User: What is the target, and where does the binder sit on it?

Target sequence: MEQATLVRRTAKDPGTPLMREGIAPAPVTVPDPGKNFPVSLTDDELQLLAEIATGVTTDVAARRLELSARTLRRRLRAICDQLGVNTPIEAVVWAARKQLI

Starting nanobody (VHH): DVQLVESGGGLVQPGGSLRLSCAASGFTFNNYAMGWFRQAPGKEREFIGAINMNNGNTYYADSEQGRFTISRDNSKNTLYLQMNSLRPEDTAVYYCAKGKTVVIARFSPSKVDYWGQGTLVTVSS

In silico complex, binder last:
Amino acid sequence: MEQATLVRRTAKDPGTPLMREGIAPAPVTVPDPGKNFPVSLTDDELQLLAEIATGVTTDVAARRLELSARTLRRRLRAICDQLGVNTPIEAVVWAARKQLI
Amino acid sequence: DVQLVESGGGLVQPGGSLRLSCAASGFTFNNYAMGWFRQAPGKEREFIGAINMNNGNTYYADSEQGRFTISRDNSKNTLYLQMNSLRPEDTAVYYCAKGKTVVIARFSPSKVDYWGQGTLVTVSS
Repeated sequence: MEQATLVRRTAKDPGTPLMREGIAPAPVTVPDPGKNFPVSLTDDELQLLAEIATGVTTDVAARRLELSARTLRRRLRAICDQLGVNTPIEAVVWAARKQLI
Repeated sequence: DVQLVESGGGLVQPGGSLRLSCAASGFTFNNYAMGWFRQAPGKEREFIGAINMNNGNTYYADSEQGRFTISRDNSKNTLYLQMNSLRPEDTAVYYCAKGKTVVIARFSPSKVDYWGQGTLVTVSS
């Protein structure tokens, strides 16, 4: 009962990038045939995206998180790589579509 | 300076409905999640659900069975909990909560900045 799977009452939408292909969220049973591999973000990763979602610059977000700007950019890149997106804003959109934020 | 004031609690018969309100002030609403918890006598505080005040996304506890709906009215700075098909087991003090961020997933007491004082809901036949 990890991160993104706690709320299944609306899961039909957010359990997936509503493109259920490749490795992405929302499996099915004993196997999860054809569904995207579920991707989840940790609480720390979601907190980073939450700061970006407020619309502030990376420098401001880093100060609020008590990180260097370099460290924040590195962690955002890792999140983007994990999600298969190119920019932090795309990651924010992904998280919002999954109802994580 | 942050204030959360719940209202709308009271006595209701099983099967009835009730709408709770939480009037909020003292912060920029669009930057935060808000949520509802409840605490029955002798039990730990239980998460019901949360809403991102910016985009309106909601996140409900796994145990939630679709009888409760969270909504907001940003023009009135108010959070709502609509409770339908009430049962005696829903008897509890209901608390409004303000989160530290917009994150609604895995919304737990550790992510709460401020709590309201609570409003008592009693479901009794």

Advisor: The target is an HTH luxR-type domain-containing protein from Streptosporangiales. The site combines its L41 to A50 stretch, mostly helical, with the end of its chain, A96 to I101. The nanobody approaches through CDR2 and CDR3. Numbering runs sequentially along each chain, without an antibody scheme. Every structure and binding outcome here comes from prediction, not measurement.

User: What does N52E do in the binder's CDR2?

Advisor: N52E is computed to be strongly unfavorable. The asparagine rests against target I101, while the glutamate variant has no reliable placement. Since I101 ends the target chain, repulsion from its terminal carboxylate may contribute.

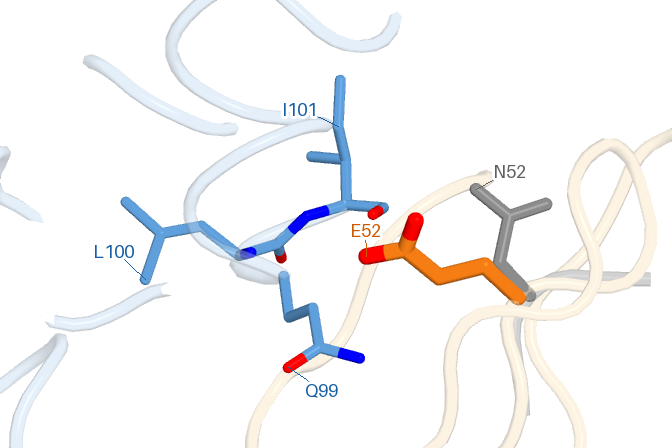
N52E is laid onto the baseline pose near target Q99, L100 and I101, with the old side chain gray, the new one orange and target residues blue. Dashes in these pictures mark polar contacts in a single prediction; only those that persist from model to model count as bonds in the text.

User: And K111R, in CDR3?

Advisor: This variant is a poorer predicted binder. Lysine both packs against target D43 and forms a salt bridge with it. Arginine keeps the bridge but loses the packing as the pose moves, suggesting that shape matters alongside charge.

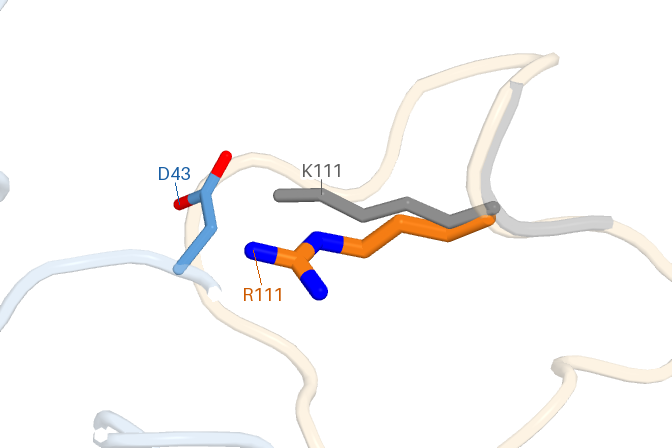
K111R is shown by target D43, with the old binder laid onto the new pose.

User: How does I104A fare in the same loop?

Advisor: It is expected to be a much weaker binder. Isoleucine lies against target Q99, L100 and I101, and its backbone hydrogen-bonds to that of L100. With alanine, the docking becomes uncertain. The larger hydrophobic side chain probably holds that backbone pairing in place.

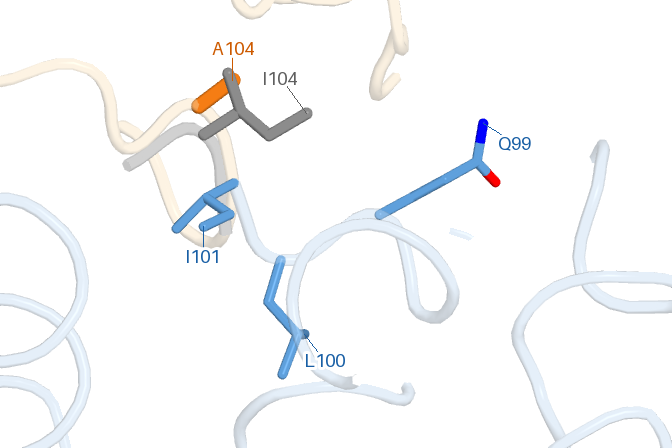
I104A is overlaid on the baseline pose beside target Q99, L100 and I101.

User: What about N57E in CDR2?

Advisor: N57E is a far poorer predicted binder. Asparagine hydrogen-bonds to the target backbone at A96 and I101 and leans on Q99. No dependable pose emerges with glutamate, perhaps because its longer, charged side chain cannot donate hydrogen bonds to backbone oxygens.

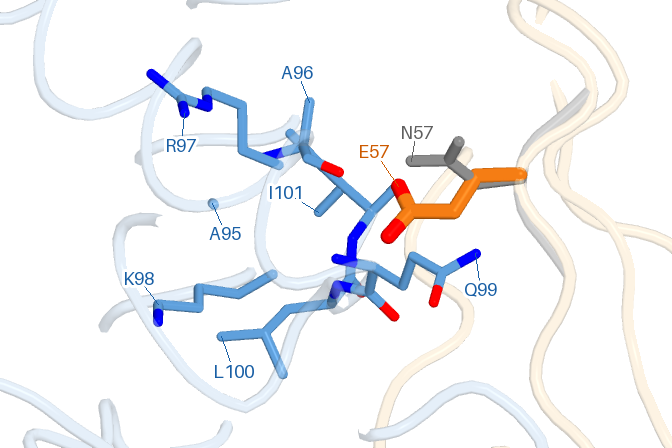
N57E is placed on the baseline pose alongside target A95 through I101.

User: What happens with R106Y in CDR3?

Advisor: The mutation is computed to be highly unfavorable. Arginine forms a salt bridge with target D43 and a hydrogen bond to the L41 backbone. Tyrosine brings a rigid ring and no positive charge, which may explain why the variant cannot be placed with confidence.

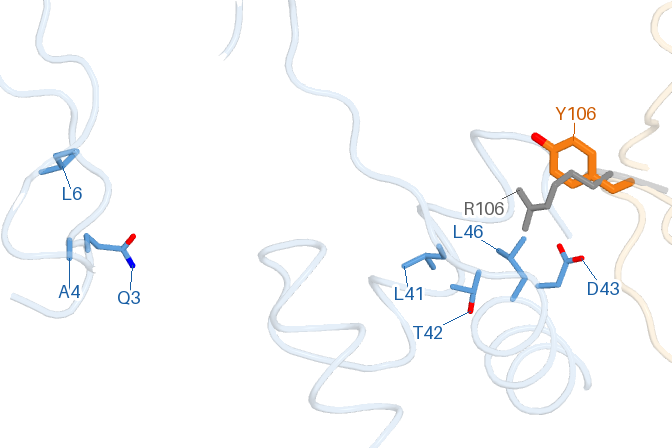
R106Y is shown with target residues including L41, T42, D43 and L46.

User: And Y59V in CDR2?

Advisor: Y59V is a far better predicted binder and becomes the baseline. Tyrosine and valine each only graze target Q99, so the contacts do not explain the gain. The pose does move, and removing the ring may let the nanobody settle differently.

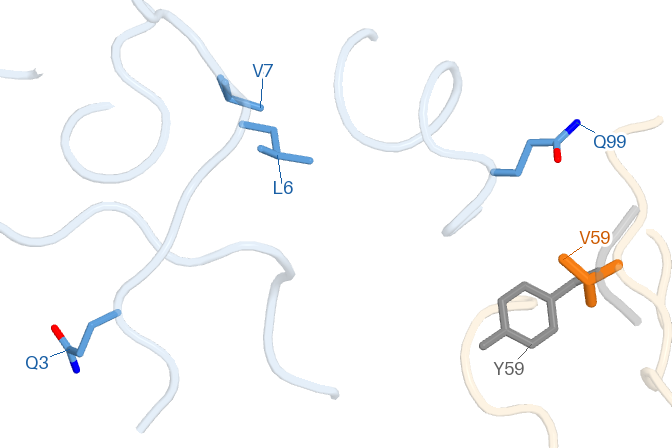
Y59V appears with target Q3, L6, V7 and Q99.

User: What does adding N55W in CDR2 do?

Advisor: The variant is expected to be a much weaker binder than the Y59V baseline. Asparagine only brushes target A96 and I101, whereas tryptophan packs against A53 and I101. In the altered pose, binder T101 gains contact with target Q47, but binder V102 and V103 both lose target I101. The large ring seems to make its contacts at the expense of more useful ones.

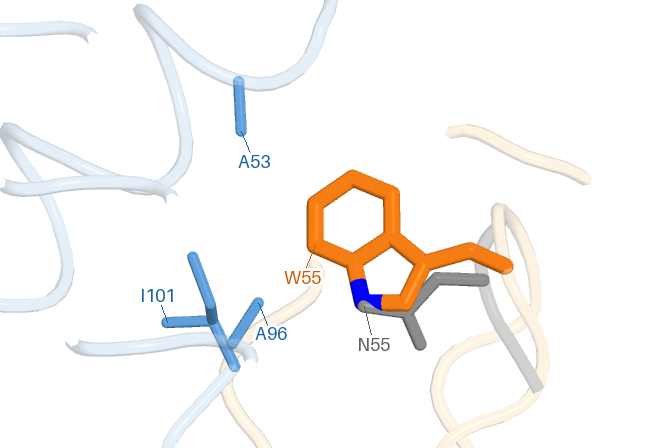
N55W is shown with target A53, A96 and I101.

User: How about A105S in CDR3?

Advisor: A105S is computed to be strongly unfavorable. Both residues touch target L100 and pair with its backbone, but the pose changes and binder V102 loses target I101. A hydroxyl may be poorly suited beside leucine, though the contacts only partly explain so large a drop.

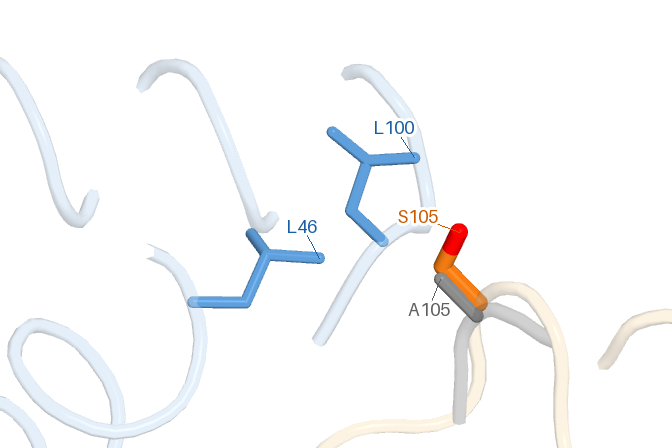
A105S appears beside target L46 and L100.

User: What is the result for N57Y?

Advisor: It is a much poorer predicted binder. The baseline asparagine hydrogen-bonds to the backbone of target A96 and I101, while the tyrosine variant finds no convincing pose. A bulky ring probably cannot reproduce the small amide's geometry.

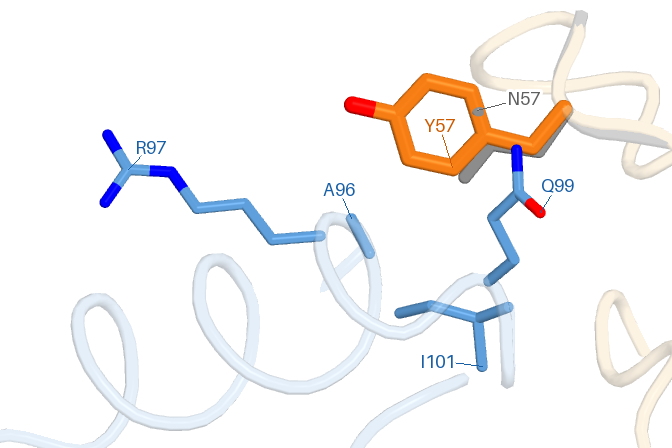
N57Y is laid onto the baseline pose near target A96, R97, Q99 and I101.

User: And T101L in the binder's CDR3?

Advisor: This variant is expected to be a far weaker binder. Threonine makes only glancing contact with target Q47 and A50, yet leucine leaves the binding mode unresolved. Those contacts offer little explanation, though an effect on loop shape is possible.

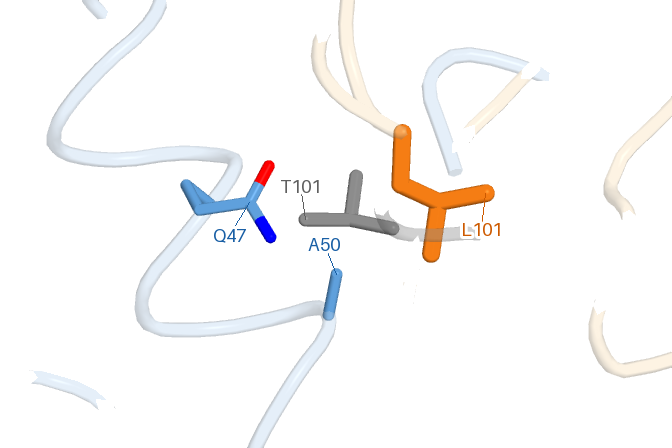
Binder mutation T101L is shown with target Q47 and A50.

User: What about its neighbor, V102M?

Advisor: V102M is computed to be favorable and joins Y59V in the baseline. Valine contacts target A50 and I101. Methionine keeps A50 and trades I101 for A53 and T54, while the adjusted pose brings binder N31, in CDR1, against T54. The longer, flexible hydrophobic chain seems to suit this helix surface.

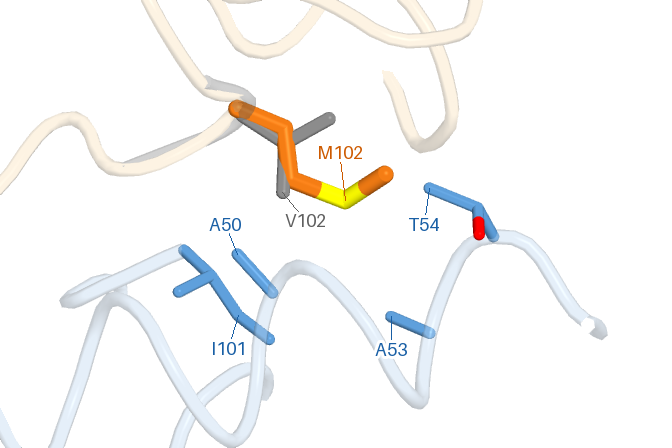
V102M appears with target A50, A53, T54 and I101.

User: How does M102I compare?

Advisor: It is a far poorer predicted binder than the new baseline. Isoleucine retains target A50 but loses A53 and T54, and binder N31 leaves T54 as the pose moves. Hydrophobicity alone appears insufficient, since isoleucine, like valine, branches early and lacks methionine's reach.

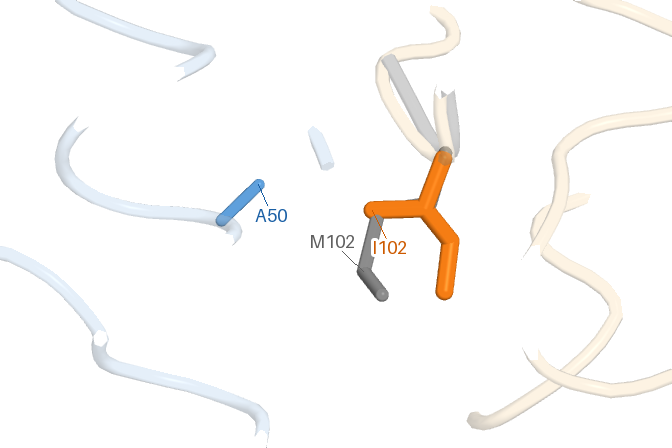
M102I is shown by target A50, with the old binder laid onto the new pose.

User: What does N57D do?

Advisor: N57D is computed to be highly unfavorable. Asparagine bonds to the target backbone at A96 and I101 and rests on Q99, but aspartate yields no trustworthy pose. The side chains are nearly the same size, which points to the lost hydrogen-bond donor or the added negative charge.

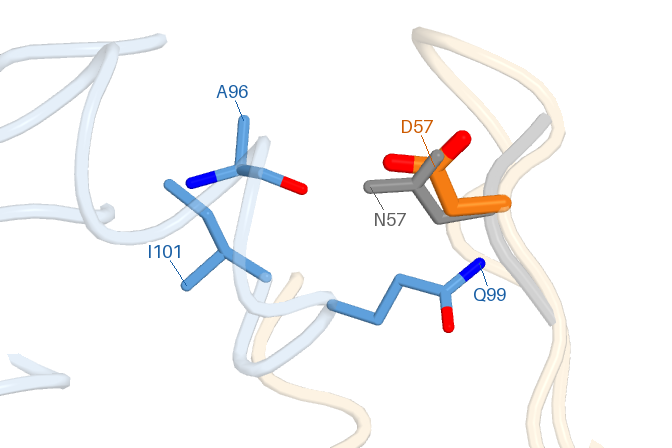
N57D is overlaid on the baseline pose by target A96, Q99 and I101.

User: And R106H?

Advisor: That variant is expected to be a much weaker binder. The pose changes, and histidine packs against and hydrogen-bonds to target Q3 in place of arginine's links to L41 and D43. Shorter and mostly neutral, histidine is probably a poor partner for the aspartate.

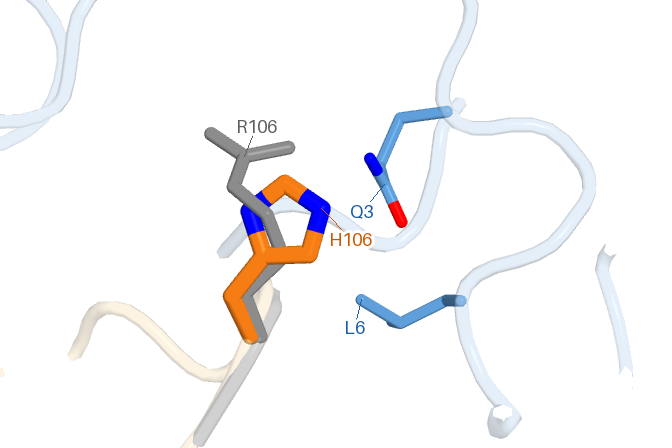
R106H appears with target Q3 and L6, the old binder laid onto the new pose.

User: How does N57Y fare now that the baseline includes V102M?

Advisor: It is again a far poorer predicted binder. Asparagine's bonds to target A96 and I101 and its contact with Q99 give way to an uncertain placement. The CDR3 mutation does not appear to make a ring acceptable here.

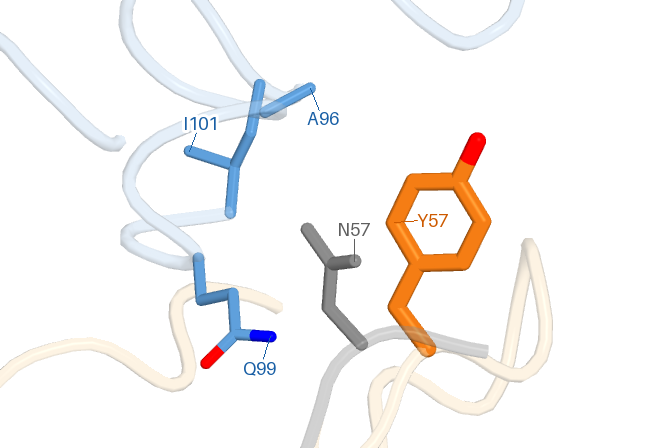
N57Y is shown with target A96, Q99 and I101.

User: What about R106S?

Advisor: R106S is computed to be unfavorable. The binder repositions, and serine makes no lasting target contact to replace those with L41 and D43. The penalty is milder than with tyrosine or histidine, perhaps because there is no ring to accommodate.

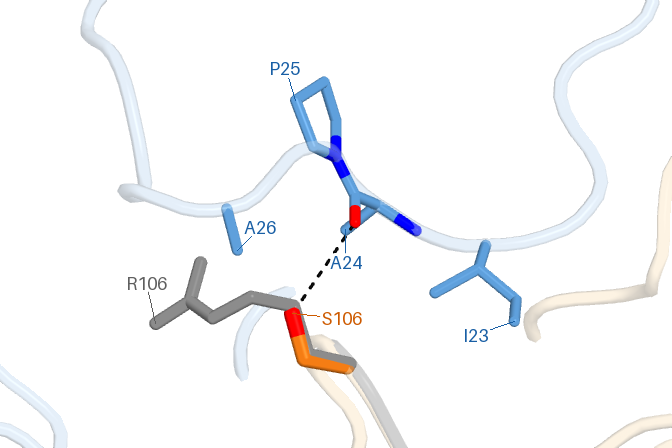
R106S appears with target I23 through A26, the old binder laid onto the new pose.

User: What happens with N52Y?

Advisor: N52Y is expected to be a far weaker binder. Asparagine sits against target I101, while the tyrosine variant has no well-defined docking. Both glutamate and neutral tyrosine fare badly here, so limited room is a likelier shared cause than charge.

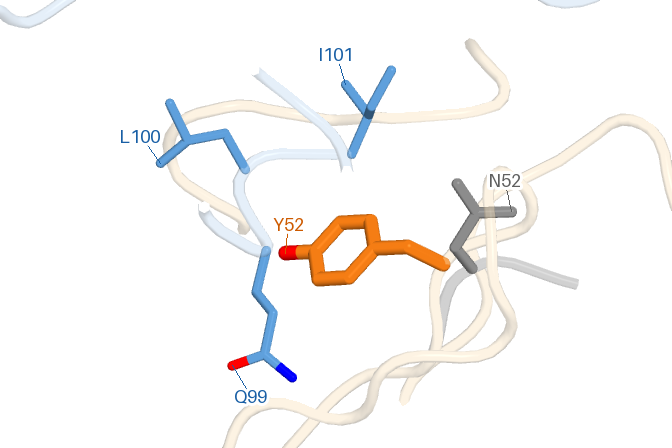
N52Y is placed on the baseline pose near target Q99, L100 and I101.

User: And I104D?

Advisor: The mutation is computed to be strongly unfavorable. In this baseline, isoleucine contacts target Q99 and I101 and pairs with the L100 backbone. Aspartate gives no reliable pose. Like alanine, it removes hydrophobic bulk, and burying its charge would probably be costly too.

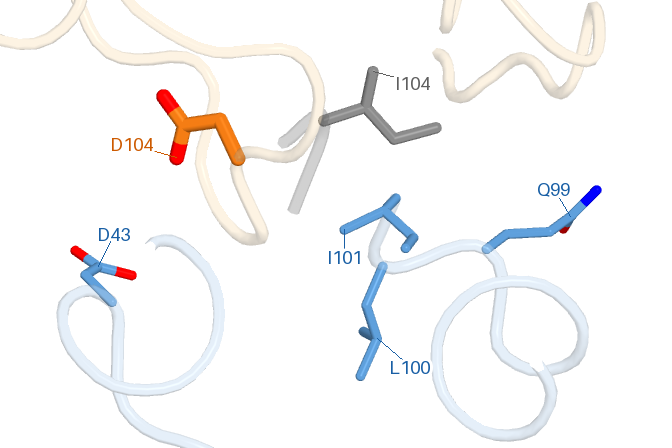
I104D is laid onto the baseline pose with target D43, Q99, L100 and I101.

User: How does N57I do?

Advisor: It is a much poorer predicted binder. Isoleucine's side chain cannot make asparagine's hydrogen bonds to target A96 and I101, and the placement is uncertain. Together with glutamate, aspartate and tyrosine, this suggests a need for a compact, neutral donor.

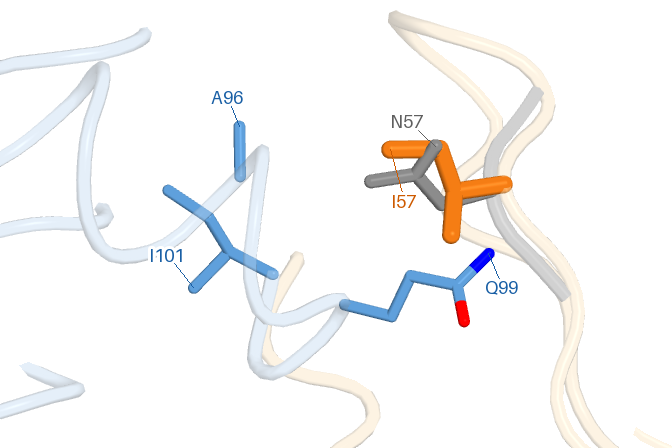
N57I is overlaid on the baseline pose beside target A96, Q99 and I101.

User: Which design is best overall?

Advisor: Y59V+V102M, which is expected to be a much stronger binder than the starting nanobody and has a confidently predicted interface.

Final sequence: DVQLVESGGGLVQPGGSLRLSCAASGFTFNNYAMGWFRQAPGKEREFIGAINMNNGNTVYADSEQGRFTISRDNSKNTLYLQMNSLRPEDTAVYYCAKGKTMVIARFSPSKVDYWGQGTLVTVSS

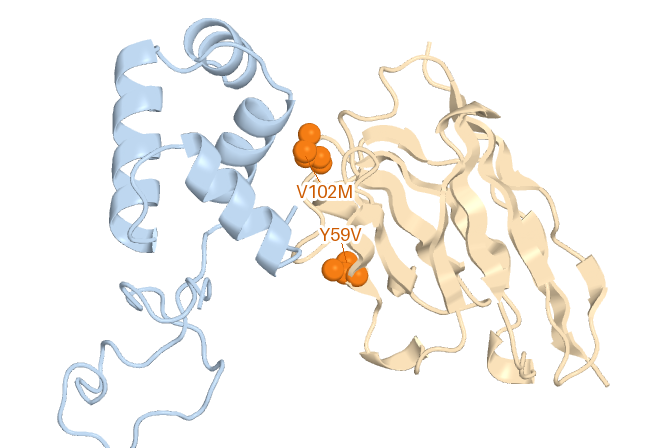
The whole complex shows the target in pale blue and the binder in pale orange, with the Y59V+V102M side chains as orange spheres.

User: What does this target want from a binder?

Advisor: The predictions favor a close fit around the target's chain end. Binder N57 supplies a small amide for the backbone of target A96 and I101, and binder N52 fits compactly against I101. In CDR3, V103 and I104 provide hydrophobic packing, while I104 and A105 pair with the backbone of target L100.

Along the target helix, they favor positive charge from binder R106 and K111 near D43, and a long, flexible methionine at binder 102 across A50, A53 and T54. Binder N31 also meets T54. At binder 59, valine is preferred to tyrosine, for reasons the contacts leave open.

On the binder, they argue against replacing N57, enlarging N52, N55 or T101, shrinking or charging I104, or adding a hydroxyl at 105. They also disfavor early branching at 102, arginine at 111 and losing arginine at 106, especially to a ring.